Interviewer: The target is a WXG100 family type VII secretion target from Clostridia, possibly one domain of it: MPGVSVESAAVESAISLCRQSIQQFNKASDDLNRKFQAAGTSWKDSKYQQLGGIVNECTRALSNPIKQLEECMTSLNALHKAIVEYEQTRVK

The starting nanobody, numbered sequentially rather than by an antibody scheme, is: DVQLVESGGGLVQPGGSLRLSCAASGRTVSDIIMGWFRQAPGKEREFVVAINWQGRALDAVSLEGRFTISRDNAKNTVYLQINSLRPEDTAVYYCASLETKYGVIQILSSSYDYWGQGTLVTVSS

Predicted complex (target, then binder):
């Protein structure tokens, strides 16, 4: 079986999806922060400060799913390496 | 415990450029969030730019892209490149770190755990 197996390709696809999801979470957080900053050019009262706290809580909450996806990618990379090594030992 | 030491501040002319350095110890700069803040006389400390473990950066909208963060993992150092300097950029610049490898960049100074002593940048009028 030359090159890439179906099992190896499936694991690679899962890793790619995890990476894409992390990028999307980081982008969403950055966009929220940018919108908050932009609002702050003309809005400077105690309600704006309250909004800042809410934005901070929302962005901080994204760290949990990002951490879980990173841990999943670590496990998937280890599995991919094991599959590749197994496939190499079968090819003589 | 993280220690952060800024350097590279000084007197510059409007329109010039300057690169600030922040040497870190106690943690690897690619394992945490590193950021730059500044405080002008009579003003509150404000967010400038930060970088996360993946190298993704977020800069302050009001600074119009003139401030760029980078890092050198071999020297365990982050940099702030300041271009097109204006008199209003006169401030003490602080390096800060946020103790989370997998976190997202935070723009509130209260979210950051460790701070350097700061380096003064003066832009002559």
């Amino acid at each position: 079986m030359p090159g890439v197996s179906v099992e190896s390709a499936a694991v690679e696809s899962a890793i790619s999806l995890c990476r894409q999801s992390i990028q999307q979470f980081n982008k969403a957080s950055d966009d929220l922060n940018r919108k908050f900053q932009a609002a702050g050019t003309s809005w400077k009262d105690s309600k704006y400060q309250q909004l800042g706290g809410i934005v901070n809580e929302c962005t901080r909450a994204l760290s949990n799913p990002i951490k879980q996806l990173e841990e999943c990618m670590t496990s998937l990379n280890a599995l991919h390496k094991a599959i590749v090594e197994y496939e190499q030992t079968r090819v003589k | 415990d993280v220690q952060l030491v800024e350097s590279g501040g000084g007197l510059v002319q409007p329109g010039g450029s300057l690169r600030l350095s922040c040497a870190a110890s106690g943690r690897t700069v690619s394992d945490i969030i590193m950021g730059w803040f500044r405080q002008a006389p009579g003003k509150e400390r404000e967010f400038v730019v930060a970088i996360n473990w993946q190298g993704r950066a977020l800069d302050a909208v009001s600074l119009e892209g003139r401030f760029t963060i980078s890092r050198d993992n071999a020297k365990n150092t982050v940099y702030l490149q300041i271009n097109s300097l204006r008199p209003e950029d006169t401030a003490v610049y602080y390096c800060a770190s946020l103790e989370t490898k997998y976190g997202v960049i935070q723009i509130l100074s209260s979210s950051y755990d460790y701070w350097g002593q700061g380096t003064l940048v003066t832009v002559s009028s």

Designer: Every structure and change in binding described here is a computed prediction, not a measurement.

Interviewer: The first round is Q106Y, in the binder's CDR3, where the glutamine hydrogen-bonds to target T59. What happens?

Designer: Predicted binding is greatly reduced, and the starting design remains the incumbent. The model cannot place the mutant reliably, so its contacts are unknown. Perhaps a rigid ring cannot fit where the flexible amide reaches T59.

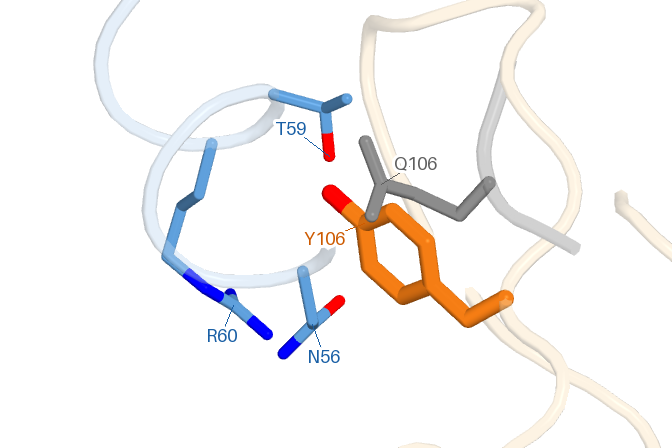
Q106Y beside target N56, T59 and R60, with the old side chain gray, the new one orange and target residues blue. Dashes in these pictures mark polar contacts in a single prediction; only those that persist from model to model count as bonds in the text.

Interviewer: W53G removes a CDR2 tryptophan that rests against target E70. How does that fare?

Designer: It is predicted to be tolerated, and the incumbent stays. Glycine makes no lasting target contact, and binder S111 loses its hydrogen bond to target R60. The tryptophan ring apparently contributes little beside that acidic side chain.

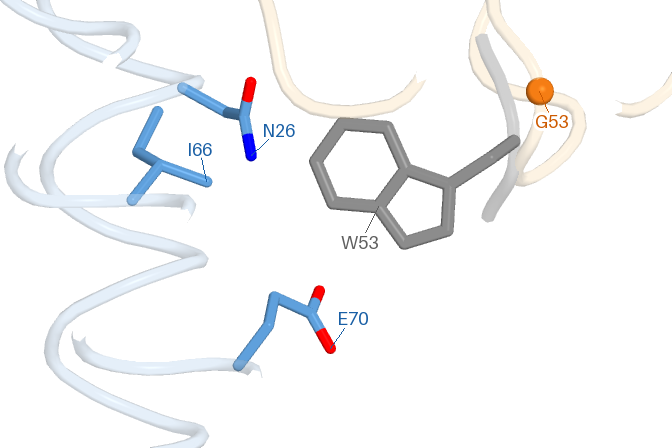
W53G with target N26, I66 and E70.

Interviewer: In CDR3, Y102 lies against target K67 and E70. What does Y102W do?

Designer: Predicted binding is essentially unchanged, so tyrosine is kept. Tryptophan leans on the same residues, suggesting that either aromatic face can cover the hydrocarbon stretches of those charged side chains.

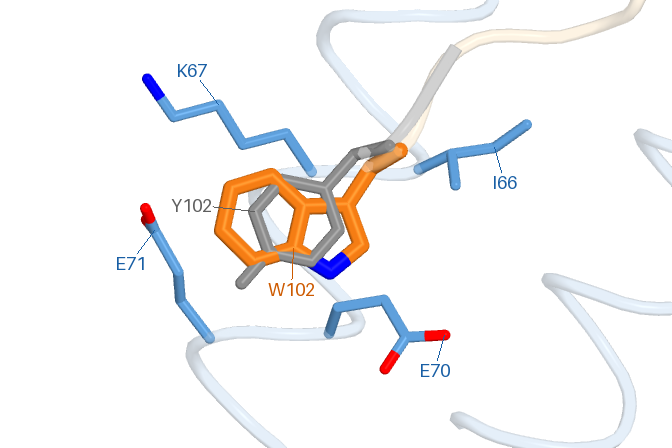
Y102W with target I66, K67, E70 and E71.

Interviewer: And L58I? That CDR2 leucine touches target D30, N33 and R34.

Designer: The mutant is about as likely to bind, by the model, and is not adopted. Isoleucine, which branches closer to the backbone, holds on to D30 alone, so the other contacts seem to count for little.

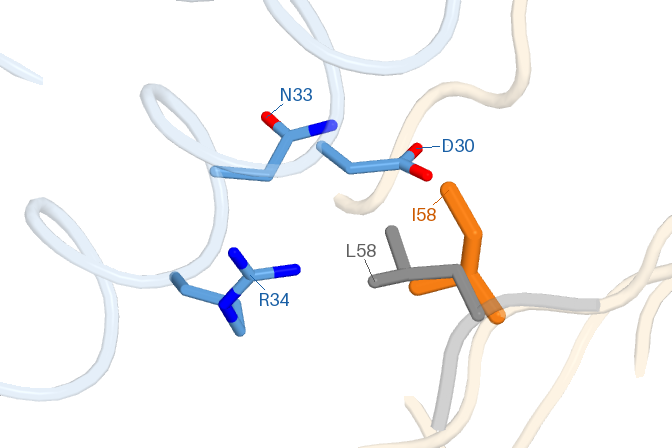
L58I near target D30, N33 and R34.

Interviewer: S111T adds a methyl group to a CDR3 serine that hydrogen-bonds to target N56 and R60. What follows?

Designer: It matches the incumbent in silico, and serine stays. Threonine only grazes N56 and R60, which suggests that the serine's hydrogen bonds are not essential in this design.

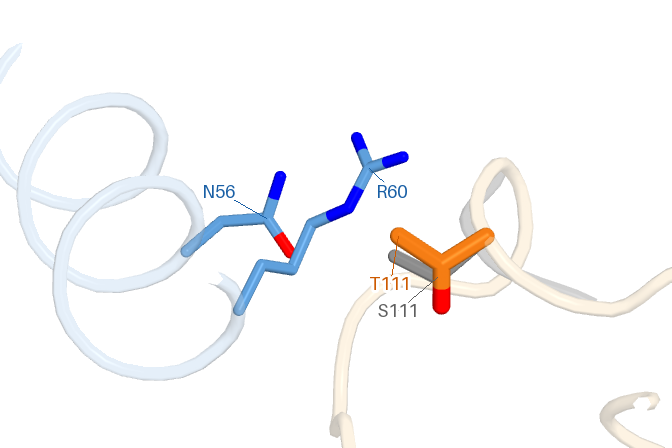
S111T beside target N56 and R60.

Interviewer: L108F changes a CDR3 leucine that sits against target N56. What is the result?

Designer: Predicted binding is greatly improved, and this becomes the incumbent. Phenylalanine keeps N56 and also reaches target F36 and G52. Glycine leaves room on a helix surface, and the ring plausibly fills it while meeting another aromatic group.

Elsewhere, binder Y102 gains a backbone hydrogen bond with target N26, and binder Q106 engages target T59 more fully. Binder W53, L58 and V61 lose touch with target E70, D30 and R34, respectively.

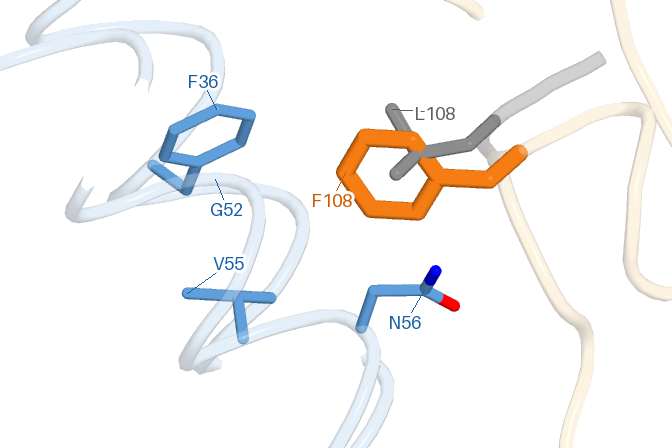
L108F with target F36, G52, V55 and N56.

Interviewer: With F108 in place, Q54 in CDR2 only brushes target Q23. What about Q54D?

Designer: The mutation is predicted to be tolerated but is not carried forward. Aspartate finds no steady partner. Although the glutamine hydrogen-bonds to target E70 in the starting design, it now seems peripheral.

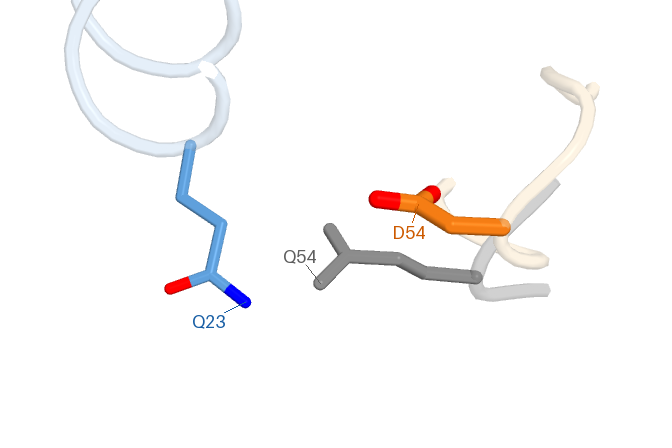
Q54D with target Q23.

Interviewer: G103L gives a side chain to a CDR3 glycine that lightly touches target N26 and I66. How does the complex respond?

Designer: The mutation is predicted to destabilize it severely, so glycine stays. Leucine contacts target F25, A28 and T59, with backbone hydrogen bonds to S29 and T59, but the binder shifts its pose. Other contacts form too, while binder L58 loses target R34 and binder Y102 and V104 lose contacts with target N26. The loop may need glycine's small size or flexibility to seat properly, and new contacts need not make up for a disturbed fit.

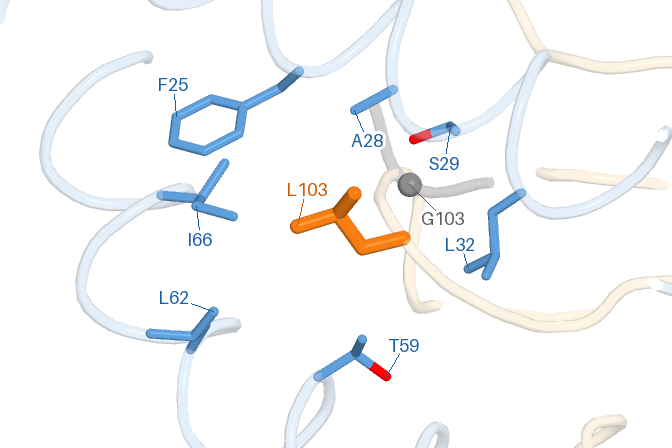
G103L, with the old binder laid onto the new pose, among target residues including F25, A28, S29 and T59.

Interviewer: I107V shortens a CDR3 isoleucine that nestles against target N33, F36 and Q37. What comes of it?

Designer: It underperforms in silico and is dropped. Valine touches only N33. Binder L58 and V61 regain target D30 and R34, while binder Y102 loses its bond to target N26. Isoleucine's extra carbon probably supplies the reach needed for F36 and Q37.

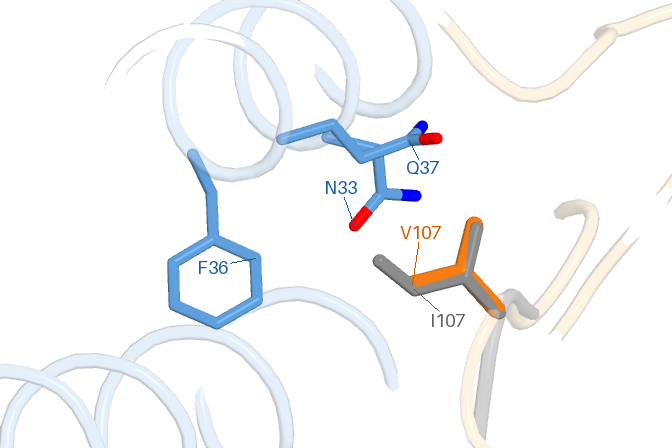
I107V beside target N33, F36 and Q37.

Interviewer: I33F is in CDR1, where the isoleucine has no steady contact with the target. What does the model say?

Designer: The mutation is predicted to be advantageous, and it joins F108 in the incumbent. Phenylalanine makes no steady target contact either. Binder L58, V61 and Y102 pick up target D30, R34 and K67, respectively, and Y102 loses its backbone bond to target N26. The ring might support the binding loops from within, but the contacts do not really explain the gain.

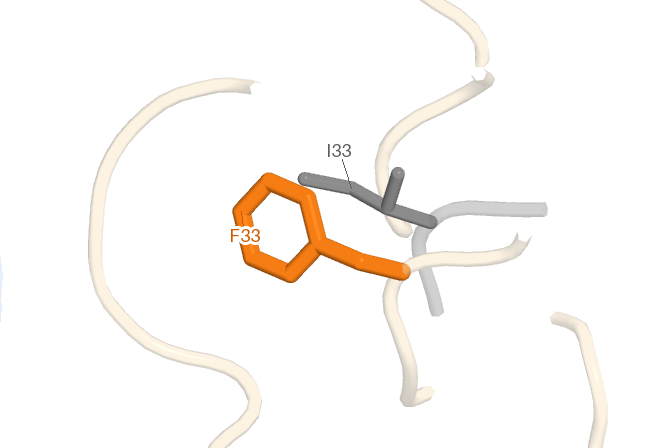
I33F, with no target residue close enough to be drawn.

Interviewer: In this incumbent, binder W53 again rests against target E70. How does W53R do?

Designer: It is predicted to stabilize the complex and is carried forward with F33 and F108. Arginine forms a salt bridge with E70. Since removing the ring in the glycine round makes little difference, the benefit likely comes from adding a complementary charge.

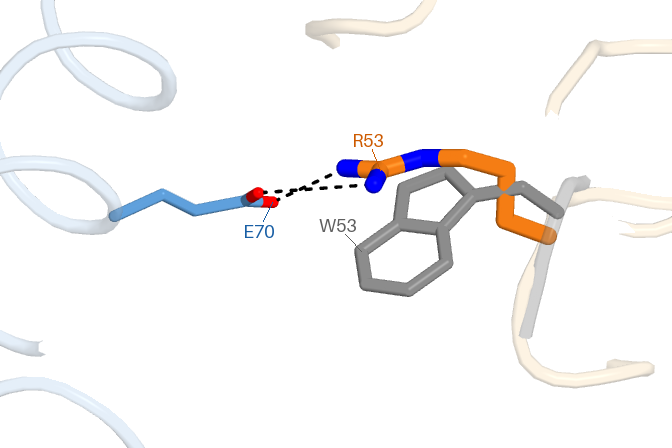
W53R beside target E70.

Interviewer: Binder F108 now touches target F36, G52, V55 and N56. What happens with F108W?

Designer: The mutant is less likely to bind, by the model, so phenylalanine stays. Tryptophan meets the same residues, but binder S110 and S111 lose their hydrogen bonds to target N56, and binder Y102 parts from target S63. The site seems size-selective: leucine underfills it, while the double ring may push its neighbors out of place.

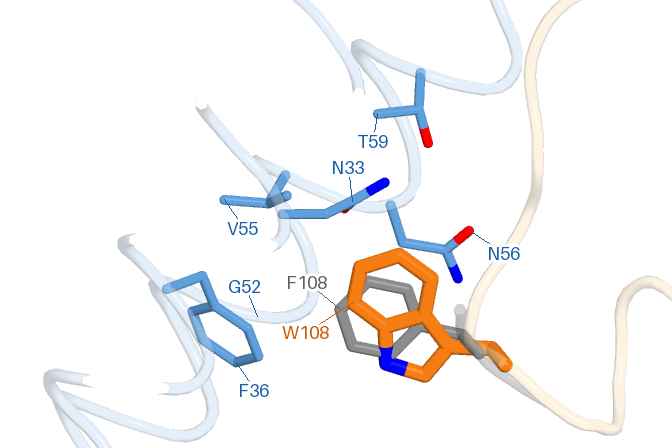
F108W among target N33, F36, G52, V55, N56 and T59.

Interviewer: S111Y returns to the binder serine that hydrogen-bonds to target N56 and R60. What is the outcome?

Designer: Predicted binding is reduced, and the incumbent holds. Tyrosine lies against both residues without those bonds. Binder Y102 gains a backbone hydrogen bond to target S63, but binder F108 loses target V55 and binder S110 loses its bond to N56. Given that threonine is tolerated, the ring's bulk is the likelier problem.

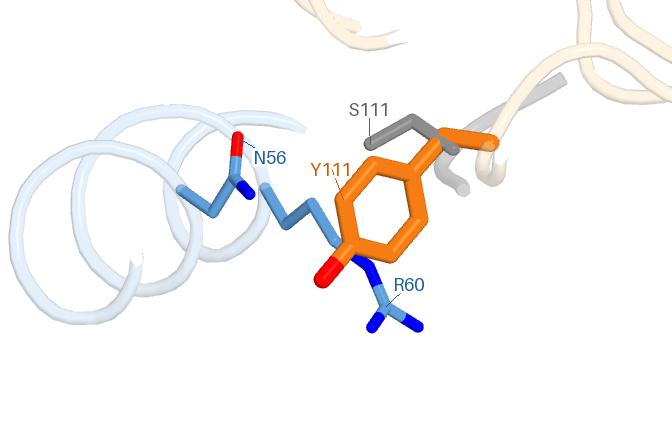
S111Y with target N56 and R60.

Interviewer: And S111D, replacing that same hydrogen-bonding serine with an acid?

Designer: It performs about level with the incumbent in silico, so serine remains. Aspartate hydrogen-bonds to target N56 and forms a salt bridge with target R60. Binder F108 and S110 suffer the same losses as with tyrosine, and binder Y102 trades its packing against target S63 for a backbone bond. The charge pairing may just offset those disturbances.

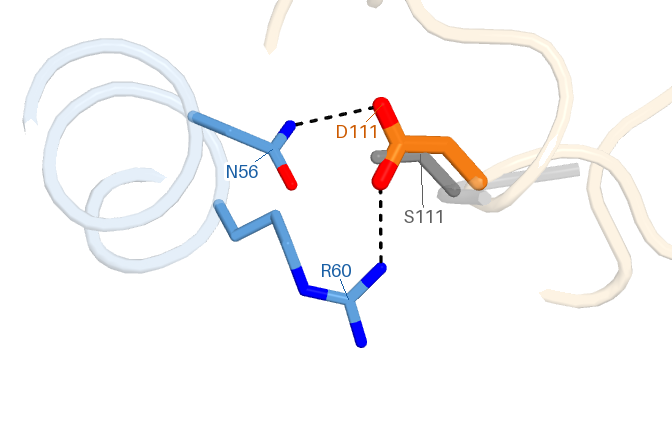
S111D with target N56 and R60.

Interviewer: L58V trims the CDR2 leucine, which in this incumbent contacts target D30, N33 and R34. How does it compare?

Designer: Predicted binding is effectively unchanged, and leucine is retained. Like isoleucine, valine touches only D30, reinforcing the idea that this position is undemanding among branched hydrophobic residues.

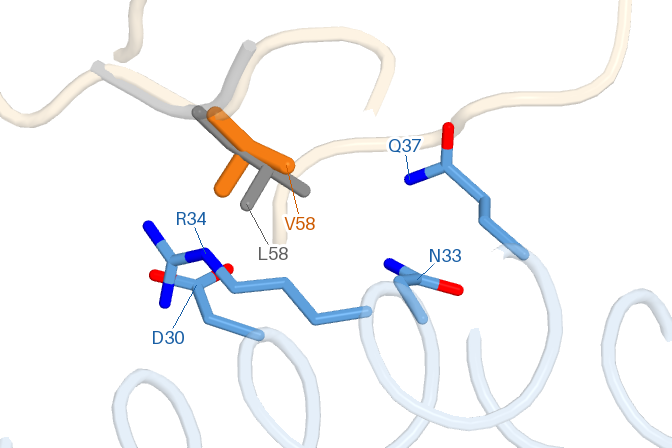
L58V near target D30, N33, R34 and Q37.

Interviewer: Binder Y102 lies across target S63, K67 and E70. What does Y102K bring?

Designer: It is predicted to be highly damaging and is not kept. Lysine touches only E70, with no salt bridge in the model. A thin, flexible chain probably cannot replace the ring's broad face, and its charge may sit poorly near target K67.

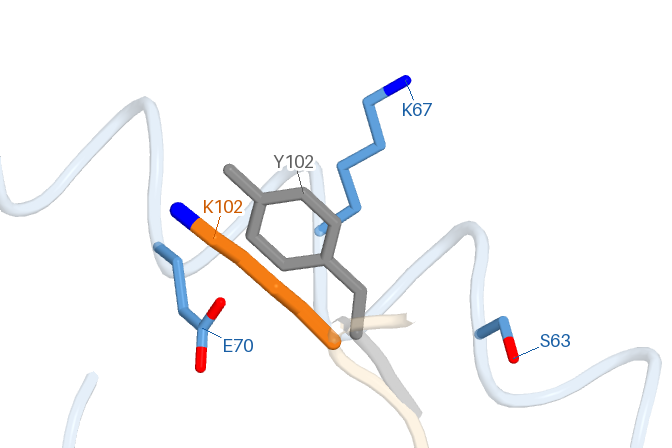
Y102K beside target S63, K67 and E70.

Interviewer: What about Y102L, putting an uncharged, hydrophobic residue in place of that tyrosine and its contacts with target S63, K67 and E70?

Designer: It underperforms by a wide margin in silico, and tyrosine stays. Leucine reaches only K67. With tryptophan tolerated and both lysine and leucine costly, the position appears to need a large, flat ring rather than hydrophobicity alone.

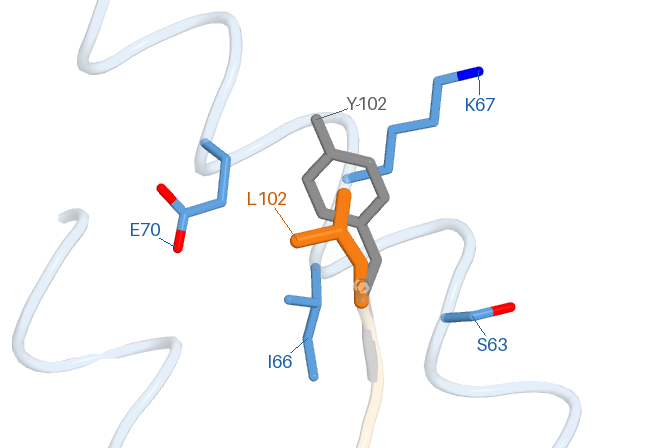
Y102L beside target S63, I66, K67 and E70.

Interviewer: Which design comes out best overall?

Designer: The one carrying I33F, W53R and L108F. Its predicted binding is greatly improved over the start, and its interface is modelled with confidence. Its sequence is: DVQLVESGGGLVQPGGSLRLSCAASGRTVSDIFMGWFRQAPGKEREFVVAINRQGRALDAVSLEGRFTISRDNAKNTVYLQINSLRPEDTAVYYCASLETKYGVIQIFSSSYDYWGQGTLVTVSS

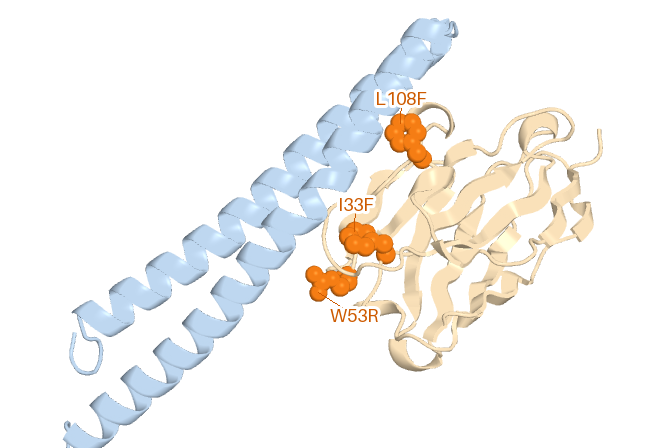
The whole final complex, with the target pale blue, the binder pale orange and side chains that differ from the start as orange spheres.

Interviewer: So what does this target want from a binder?

Designer: The predictions favor a CDR3 closely fitted to the target's helical surface. On the binder, that means phenylalanine at 108 against target F36, G52, V55 and N56; isoleucine at 107 reaching target N33, F36 and Q37; and an aromatic ring at 102 over target K67 and E70. They also favor keeping binder Q106, which bonds to target T59, and binder G103, though each is compared with only one alternative.

Outside CDR3, the model prefers arginine at binder position 53, paired with target E70, and phenylalanine at binder position 33, for reasons that remain unclear. Binder positions 54 and 58 accept the modest changes tried, and 111 accepts small polar residues.

The changes to avoid, by these predictions, are bulky replacements at binder positions 103, 106 and 111, a ring larger than phenylalanine at 108, a shorter side chain at 107, and loss of the aromatic ring at 102.